# Changing a minibinder against bis(5'-nucleosyl)-tetraphosphatase

The target is bis(5'-nucleosyl)-tetraphosphatase [asymmetrical] from unclassified Eubacteriales.

Target sequence: MKYEKSCGAVIYRHNEDKIEYLLVFNKKAGANGHWGFPKGHKEGTENEYETAQREIFEEIGISVVFCGNTRAVTTYSPKEGIKKDAVYFLATPKSGQEIKLQHSEIAEYSWCSPEKARILLTYDAPVLDKIEKSM

Starting binder, the first template: GELIARKEISTDSPAKIYLISEIRPTGNKRALVRLKLEKKNGSKTRTLNLEAVVPQDDPSLLSNDPSISGGFLRAMARAADKFEKEIESFIKSN

Modelled complex:
Amino acid sequence: MKYEKSCGAVIYRHNEDKIEYLLVFNKKAGANGHWGFPKGHKEGTENEYETAQREIFEEIGISVVFCGNTRAVTTYSPKEGIKKDAVYFLATPKSGQEIKLQHSEIAEYSWCSPEKARILLTYDAPVLDKIEKSM
Amino acid sequence: GELIARKEISTDSPAKIYLISEIRPTGNKRALVRLKLEKKNGSKTRTLNLEAVVPQDDPSLLSNDPSISGGFLRAMARAADKFEKEIESFIKSN
């Protein structure tokens, strides 16, 4: 049994008086892909926040401020013999930034209302539910 | 052919909401997307039926399984954009 960990964030903003969440379309091998939150594998001696910050900058070209101690985890098996935790923090983007996608990994992004996010999220609507309870 | 997927949408509400999606290419880099939202609250069921033809401009993301087809999942996002207010109202209302 191998163990993997990825760290990322539910990134939100206010558009007028409404909350929007940043979703990304993550490419996979072949014709497959999914809508999710930006995240990536923990590397070296990084802590979870360092992993999340690095992966968000790599994938979408922005830096974030993590909000409070909000942390949600999902655990699943991406393939036989592997268990994976995906850790998500709550965050807001720092001001004055433009999203710049790492197109080898991310095909598209969308700032979504909570309702649109739940329609689009392939696996991680429960992550959003957990995060919203602590907001 | 038509591709059909059904999933439960998690919400912070006592009602269970299901999305049924059907996505069919129509040629000319477009797809017909049908979204049906069912809200079940006890014995009551309400539905919202939405239909749009939207761009589908990356055929390399197509697959036989609509739950993982990149071309279809991105077309679904474009359809949801067209009906954002209707969807928001339906999900938020009891």

All structures and binding effects described here are predicted by computer, not measured in a laboratory.

1. What would you expect p.Leu61Phe and p.Ala77Ile together to do to binding? They are predicted to weaken it greatly. In the template, the binder's helix residue Ala77 rests against target Trp35 and Leu120, while its loop residue Leu61 only grazes target Ala31. The mutant cannot be placed reliably on the target, so its contacts are unknown. A branched isoleucine may be too bulky for the space alanine occupies, though the two changes cannot be separated here. The template stays.

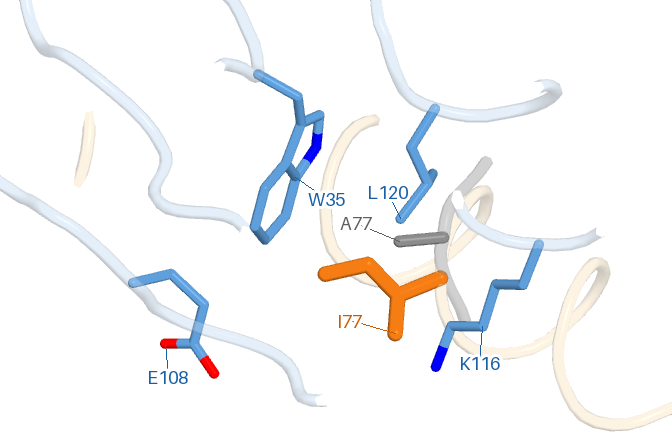
Binder change p.Ala77Ile, with the old side chain in gray, the new one in orange, and target Trp35, Glu108, Lys116 and Leu120 in blue. Only one of the repeated predictions is pictured each time, with dashes for its possible hydrogen bonds; the discussion ignores those that don't recur across predictions.

2. Suppose someone swaps in p.Arg74Lys and p.Arg78Leu. Is that an upgrade for binding? No, the prediction is a steep downgrade. Both binder arginines form salt bridges with target Glu108, and Arg74 also lies against target Phe25. The mutant has no dependable bound structure. Leucine removes a positive charge, and lysine keeps its charge but lacks arginine's broad, flat end, so either change could loosen the hold on this patch. Neither is kept.

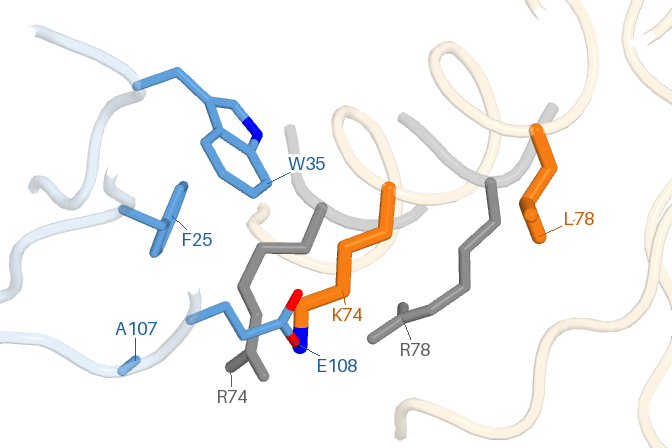
Binder changes p.Arg74Lys and p.Arg78Leu beside target Phe25, Trp35, Ala107 and Glu108.

3. Does p.Leu73Tyr with p.Ile87Leu weaken or strengthen binding? It weakens predicted binding. Binder Tyr73 keeps leucine's backbone hydrogen bond to target Trp35, but its side chain leaves target Phe25 for Trp35 and Thr122. Binder Leu87 touches target Ile119 as isoleucine does. Elsewhere, binder Leu19 and Met76 settle against target Ile119, while binder Arg78 loses its salt bridge to target Glu108. The losses may outweigh the added packing, but neither change can be blamed alone. The template stands.

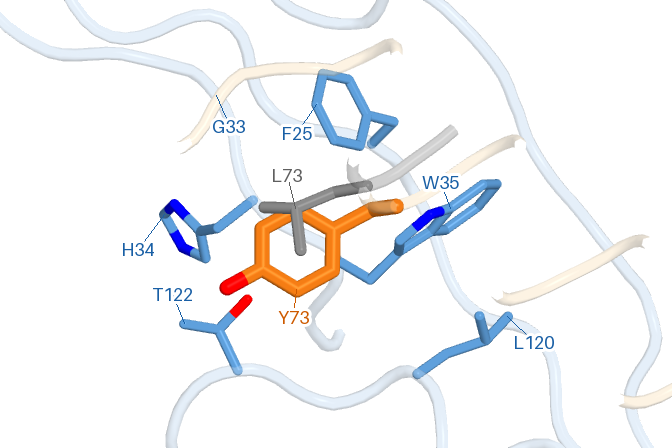
Binder change p.Leu73Tyr among target residues including Phe25, Trp35 and Thr122.

4. Frankly, are p.Leu19Phe and p.Asp81Leu bad news for binding? Yes, modelled binding suffers. Binder Phe19 makes fuller contact with target Ile119 than leucine does. However, binder Asp81 has a salt bridge to target Lys116, which the uncharged Leu81 hardly reaches. Losing that charge pair plausibly costs more than the new ring contributes. Both changes are dropped.

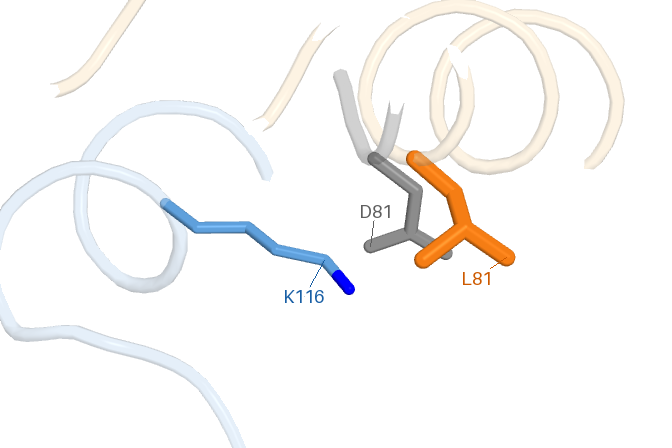
Binder change p.Asp81Leu beside target Lys116.

5. What would you expect from p.Ser60Ala with p.Ile87Ser, if anything? Binding is predicted to be much weaker. Binder Ser60 sits in a loop and only brushes target Ala31, whereas binder Ile87 presses against target Ile119 from the helix. No trustworthy complex emerges for the mutant. Putting a small polar serine into a hydrophobic contact is the likelier cause, although it is not tested alone. The template is unchanged.

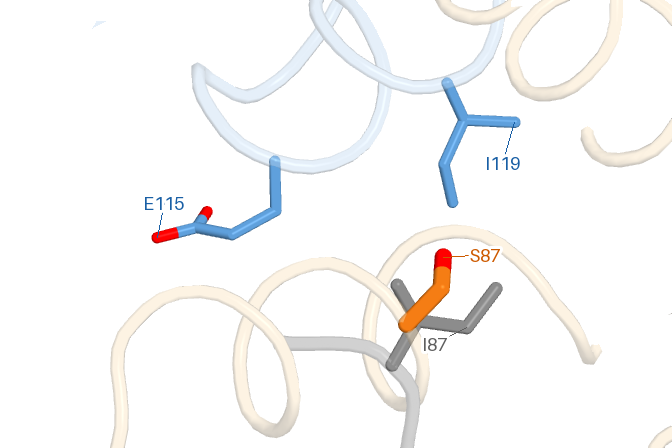
Binder change p.Ile87Ser, laid onto the template's pose, with target Glu115 and Ile119.

6. Suppose p.Ile91Lys goes in by itself. Is that an upgrade? No, it is a large downgrade in predicted binding. Binder Ile91, late in the helix, leans on target Glu115. Lysine might seem a natural partner for glutamate, yet the mutant finds no convincing placement. Isoleucine may be supplying nonpolar packing that a flexible, charged side chain cannot replace. The template keeps Ile91.

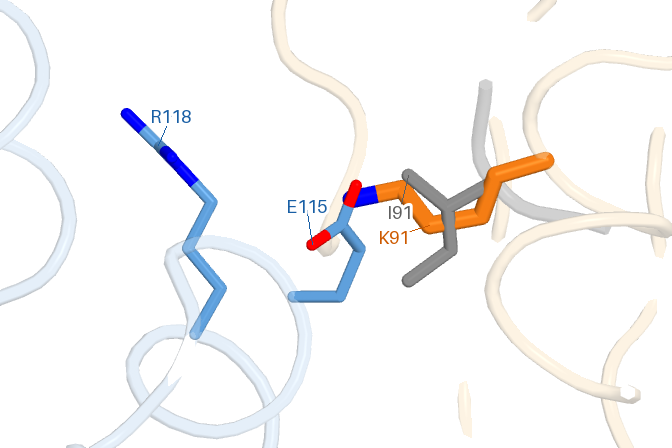
Binder change p.Ile91Lys near target Glu115 and Arg118.

7. Does p.Ala77Leu weaken or strengthen binding? It sharply weakens computed binding. Binder Ala77 fits against target Trp35 and Leu120, and with leucine there the bound arrangement becomes uncertain. This time the change is isolated. Together with the earlier isoleucine mutant, it suggests that the helix sits too close to the target here for a larger side chain. Alanine stays.

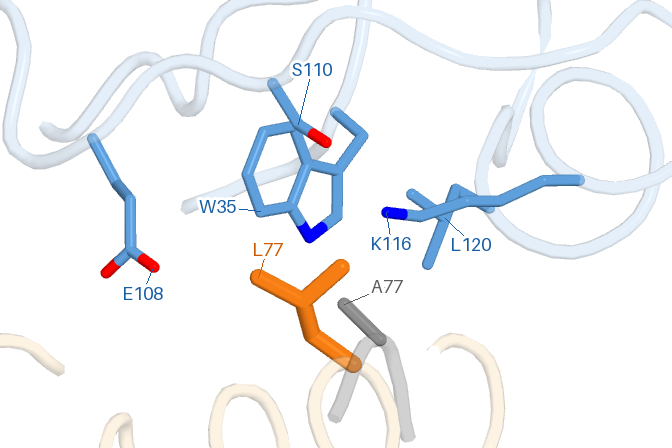
Binder change p.Ala77Leu among target residues including Trp35, Lys116 and Leu120.

8. Is p.Leu73Pro bad news for binding? No, good news: predicted binding rises. Binder Pro73 retains leucine's contact with target Phe25 and its backbone hydrogen bond to target Trp35, and now nestles against that tryptophan too. Binder Thr11 gains a hydrogen bond to target Asp129, binder Ser69 bonds to the backbone of target Leu120, and binder Leu19 meets target Ile119. In exchange, binder Ser10 loses its bonds to target Arg118 and Asp129, and binder Arg74 leaves target Phe25. Proline is often comfortable near the start of a helix, and its compact ring may seat this end better. This mutant becomes the template.

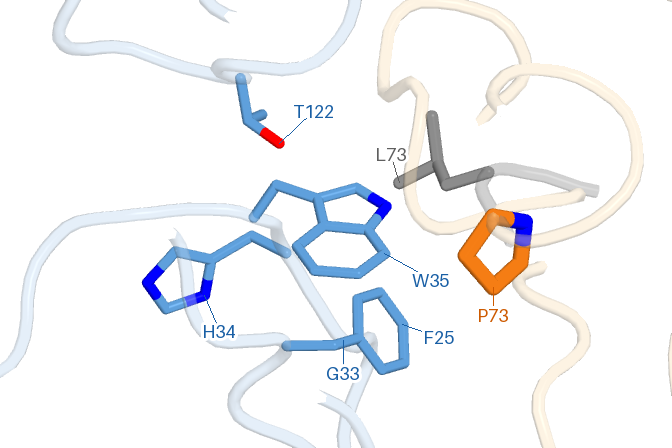
Binder change p.Leu73Pro with target Phe25, Gly33, His34, Trp35 and Thr122.

9. What would you expect p.Leu61Glu to do to binding? The prediction is that it weakens it. In the current template, binder Leu61 lies against target Phe25. Glutamate gives up that contact and only skims target Lys27 and Ala107, forming no salt bridge. In this setting, hydrophobic packing appears to be lost with little in return. The change is not adopted here.

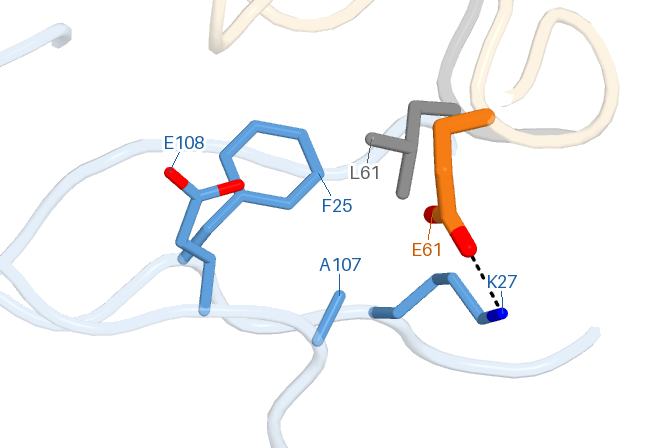
Binder change p.Leu61Glu near target Phe25, Lys27, Ala107 and Glu108.

10. Suppose someone introduces p.Thr45Val and p.Ala80Val. Is that an upgrade for binding? Yes, a predicted upgrade. On the binder's helix, Ala80 scarcely reaches target Lys116 and Ile119, while Val80 sits against both. Binder position 45, in a strand, has no lasting target contact either way. Binder Lys7 and Ile9 pick up packing against target Ile119, and binder Ser10 replaces Thr11 in bonding to target Asp129. Binder Ser69 loses its bond to target Leu120, and binder Pro73 its packing against target Trp35. Valine filling a gap at position 80 is a reasonable explanation, though position 45 may contribute indirectly. Both changes enter the template.

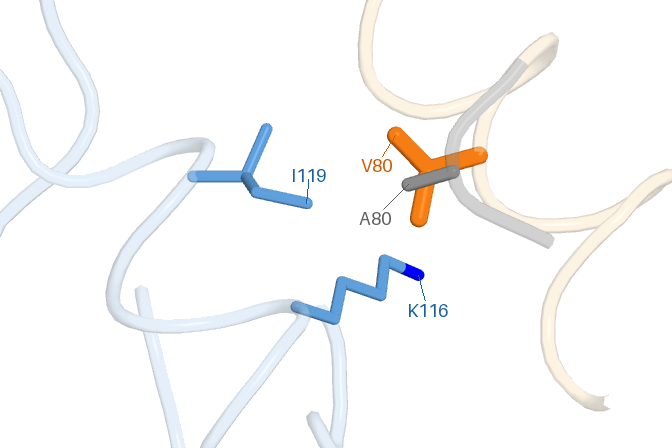
Binder change p.Ala80Val beside target Lys116 and Ile119.

11. Does p.Pro73Arg weaken or strengthen binding? Neither; modelled binding is about steady. Binder Arg73 loses proline's contact with target Phe25 but keeps the backbone hydrogen bond to target Trp35. It also hydrogen bonds to target Asn32 and Gly33 and lies along target His34, while binder Gly70 gains a backbone bond to target Ala31. The new loop contacts seem to offset what is lost. The template retains proline.

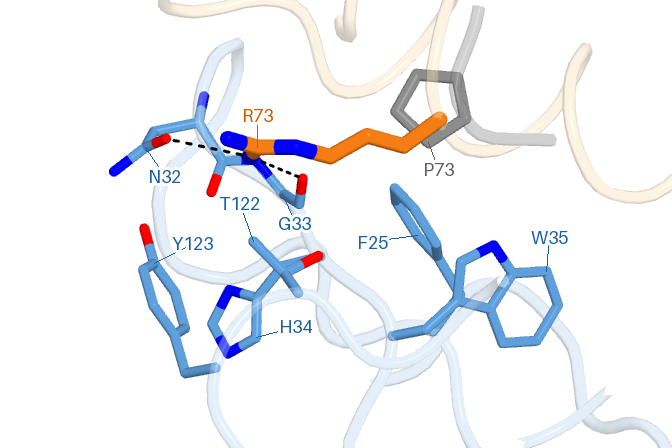
Binder change p.Pro73Arg among target residues including Phe25, Asn32, Gly33, His34 and Trp35.

12. Plainly put, are p.Ile23Phe and p.Leu61Glu bad news for binding? No, binding is expected to improve. Binder Glu61 trades leucine's packing against target Phe25 and Lys27 for a backbone-to-backbone hydrogen bond with target Gly33. Binder position 23, in a strand, makes no persistent target contact before or after. Since p.Leu61Glu alone is unfavorable in an earlier template, its effect seems to depend on its surroundings. The binder's Phe23, or the valines adopted since, may help its loop sit differently, but the contacts do not show how. Both changes are carried forward.

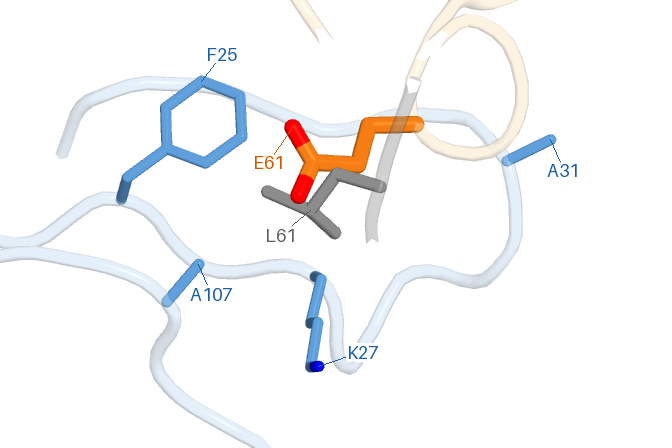
Binder change p.Leu61Glu with target Phe25, Lys27, Ala31 and Ala107.

13. What would you expect of p.Ser63Thr combined with p.Arg74Asp? Predicted binding falls a long way. Binder Ser63 touches target Asn32, and binder Arg74 both rests on target Phe25 and pairs with target Glu108. The mutant's position on the target is unresolved. Aspartate would remove that salt bridge and put a negative charge near another, making it the stronger suspect, though threonine may share the blame. The template stays.

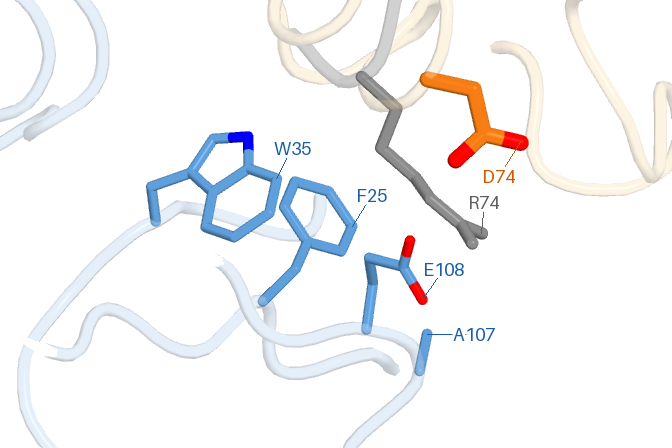
Binder change p.Arg74Asp beside target Phe25, Trp35, Ala107 and Glu108.

14. Suppose the binder's first strand takes p.Lys7Tyr and p.Ile9Arg. Is that an upgrade for binding? No, a computed downgrade. Binder Lys7 hydrogen bonds to the backbone of target Arg118, Ile119 and Leu121, whereas tyrosine makes only glancing contact with Ile119. Binder Arg9 takes over some of those bonds and still touches target Ile119, but lacks isoleucine's packing against target Arg118. Binder Ser10 also loses its bonds to target Arg118 and Asp129. Lysine's charged tip probably suits the exposed carbonyls at the end of this target helix, and arginine seems an incomplete substitute. Neither change is kept.

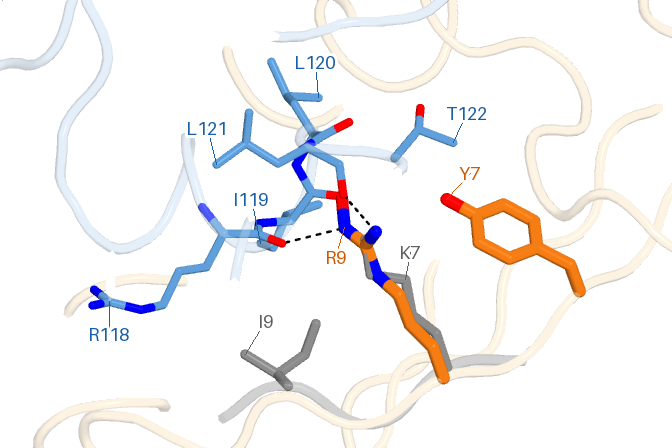
Binder changes p.Lys7Tyr and p.Ile9Arg, with the template laid onto the mutant's pose, beside target Arg118 through Thr122.

15. Does p.Glu61Leu with p.Ile87Val weaken or strengthen binding? It greatly weakens predicted binding. Binder Leu61 returns to target Phe25 and Lys27, giving up the backbone bond to target Gly33. Binder position 87 only grazes target Ile119 with either side chain. Binder Glu88 and Lys92 gain contact with target Glu115, and binder Ile91 with target Ile119, while binder Ser10 loses its bond to target Arg118. The lost hydrogen bonds may matter, but the contacts do not explain so large a drop. The template stands.

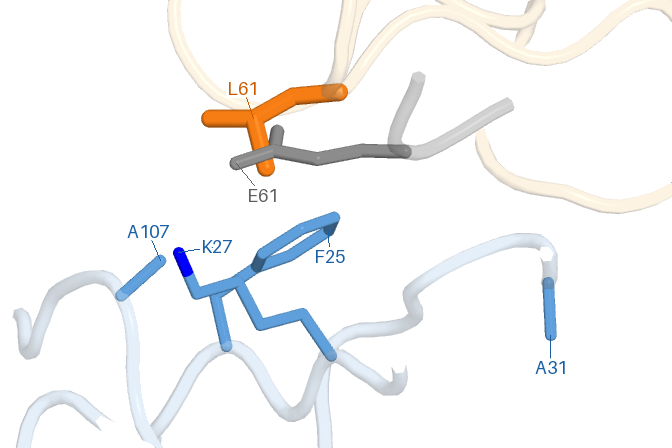
Binder change p.Glu61Leu with target Phe25, Lys27, Ala31 and Ala107.

16. Is p.Arg78Lys bad news for binding? No, the predicted news is neutral. Binder Lys78 preserves the salt bridge to target Glu108, and binder Glu61 gains contact with target Lys27. Positive charge appears to matter more at position 78 than the exact shape carrying it. The template keeps arginine.

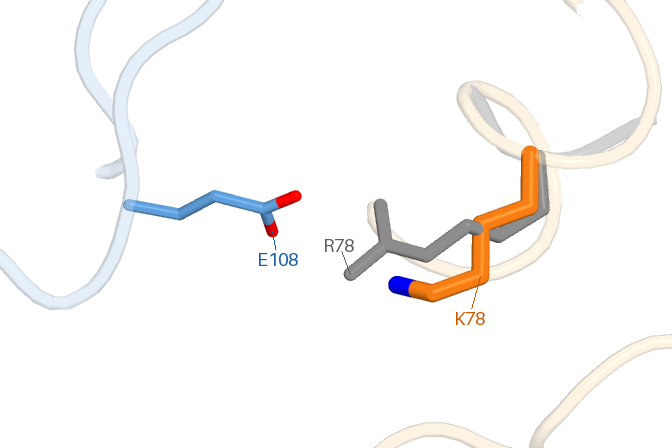
Binder change p.Arg78Lys beside target Glu108.

17. What would you expect p.Ser60Lys to do to binding, if anything? Probably nothing, according to the prediction. Binder Ser60 brushes target Ala31, and lysine likewise only skims target Gly30 and Ala31. This loop position seems to lie at the rim, where a longer side chain neither gains nor disturbs much. Serine stays.

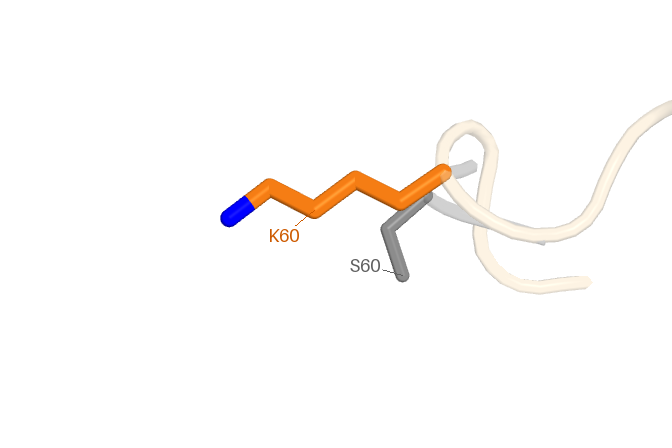
Binder change p.Ser60Lys, with no target residue close enough to be drawn.

The best design carries p.Ile23Phe, p.Thr45Val, p.Leu61Glu, p.Leu73Pro and p.Ala80Val. It is predicted to bind far better than the starting binder, and its interface is modelled with confidence.

Final binder sequence: GELIARKEISTDSPAKIYLISEFRPTGNKRALVRLKLEKKNGSKVRTLNLEAVVPQDDPSELSNDPSISGGFPRAMARAVDKFEKEIESFIKSN

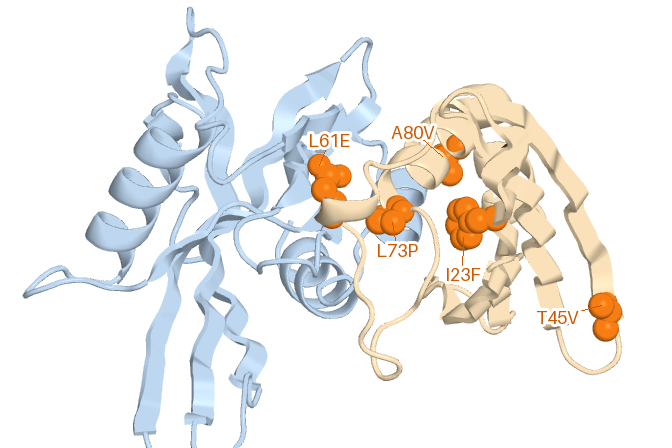
The whole final complex, with the target in pale blue, the binder in pale orange, and side chains that differ from the start as orange spheres.

Against this target, the predictions favor a binder helix with closely fitted nonpolar side chains. Binder Pro73 meets target Phe25 and makes a backbone bond to target Trp35, although arginine does about as well through other contacts. Binder Ala77 stays small against target Trp35 and Leu120. Binder Ile9, Leu19, Met76 and Val80 gather around target Ile119, and binder Ile91 rests on target Glu115.

Around that core, they favor matched charges and hydrogen bonds. Binder Arg74 and either arginine or lysine at 78 face target Glu108, binder Asp81 pairs with target Lys116, and binder Glu88 with target Lys18. Binder Lys7 bonds to the target backbone around Ile119, and binder Ser10 to target Arg118 and Asp129. Binder Glu61 adds a backbone bond to target Gly33, but is favored only in the later setting that includes binder Phe23.

The predictions argue most directly against bulk at binder position 77 and lysine at 91. From paired changes, with less certainty, they also discourage removing the binder's charges at 7, 78 and 81, reversing the charge at 74, placing tyrosine at 73, or replacing Ile87.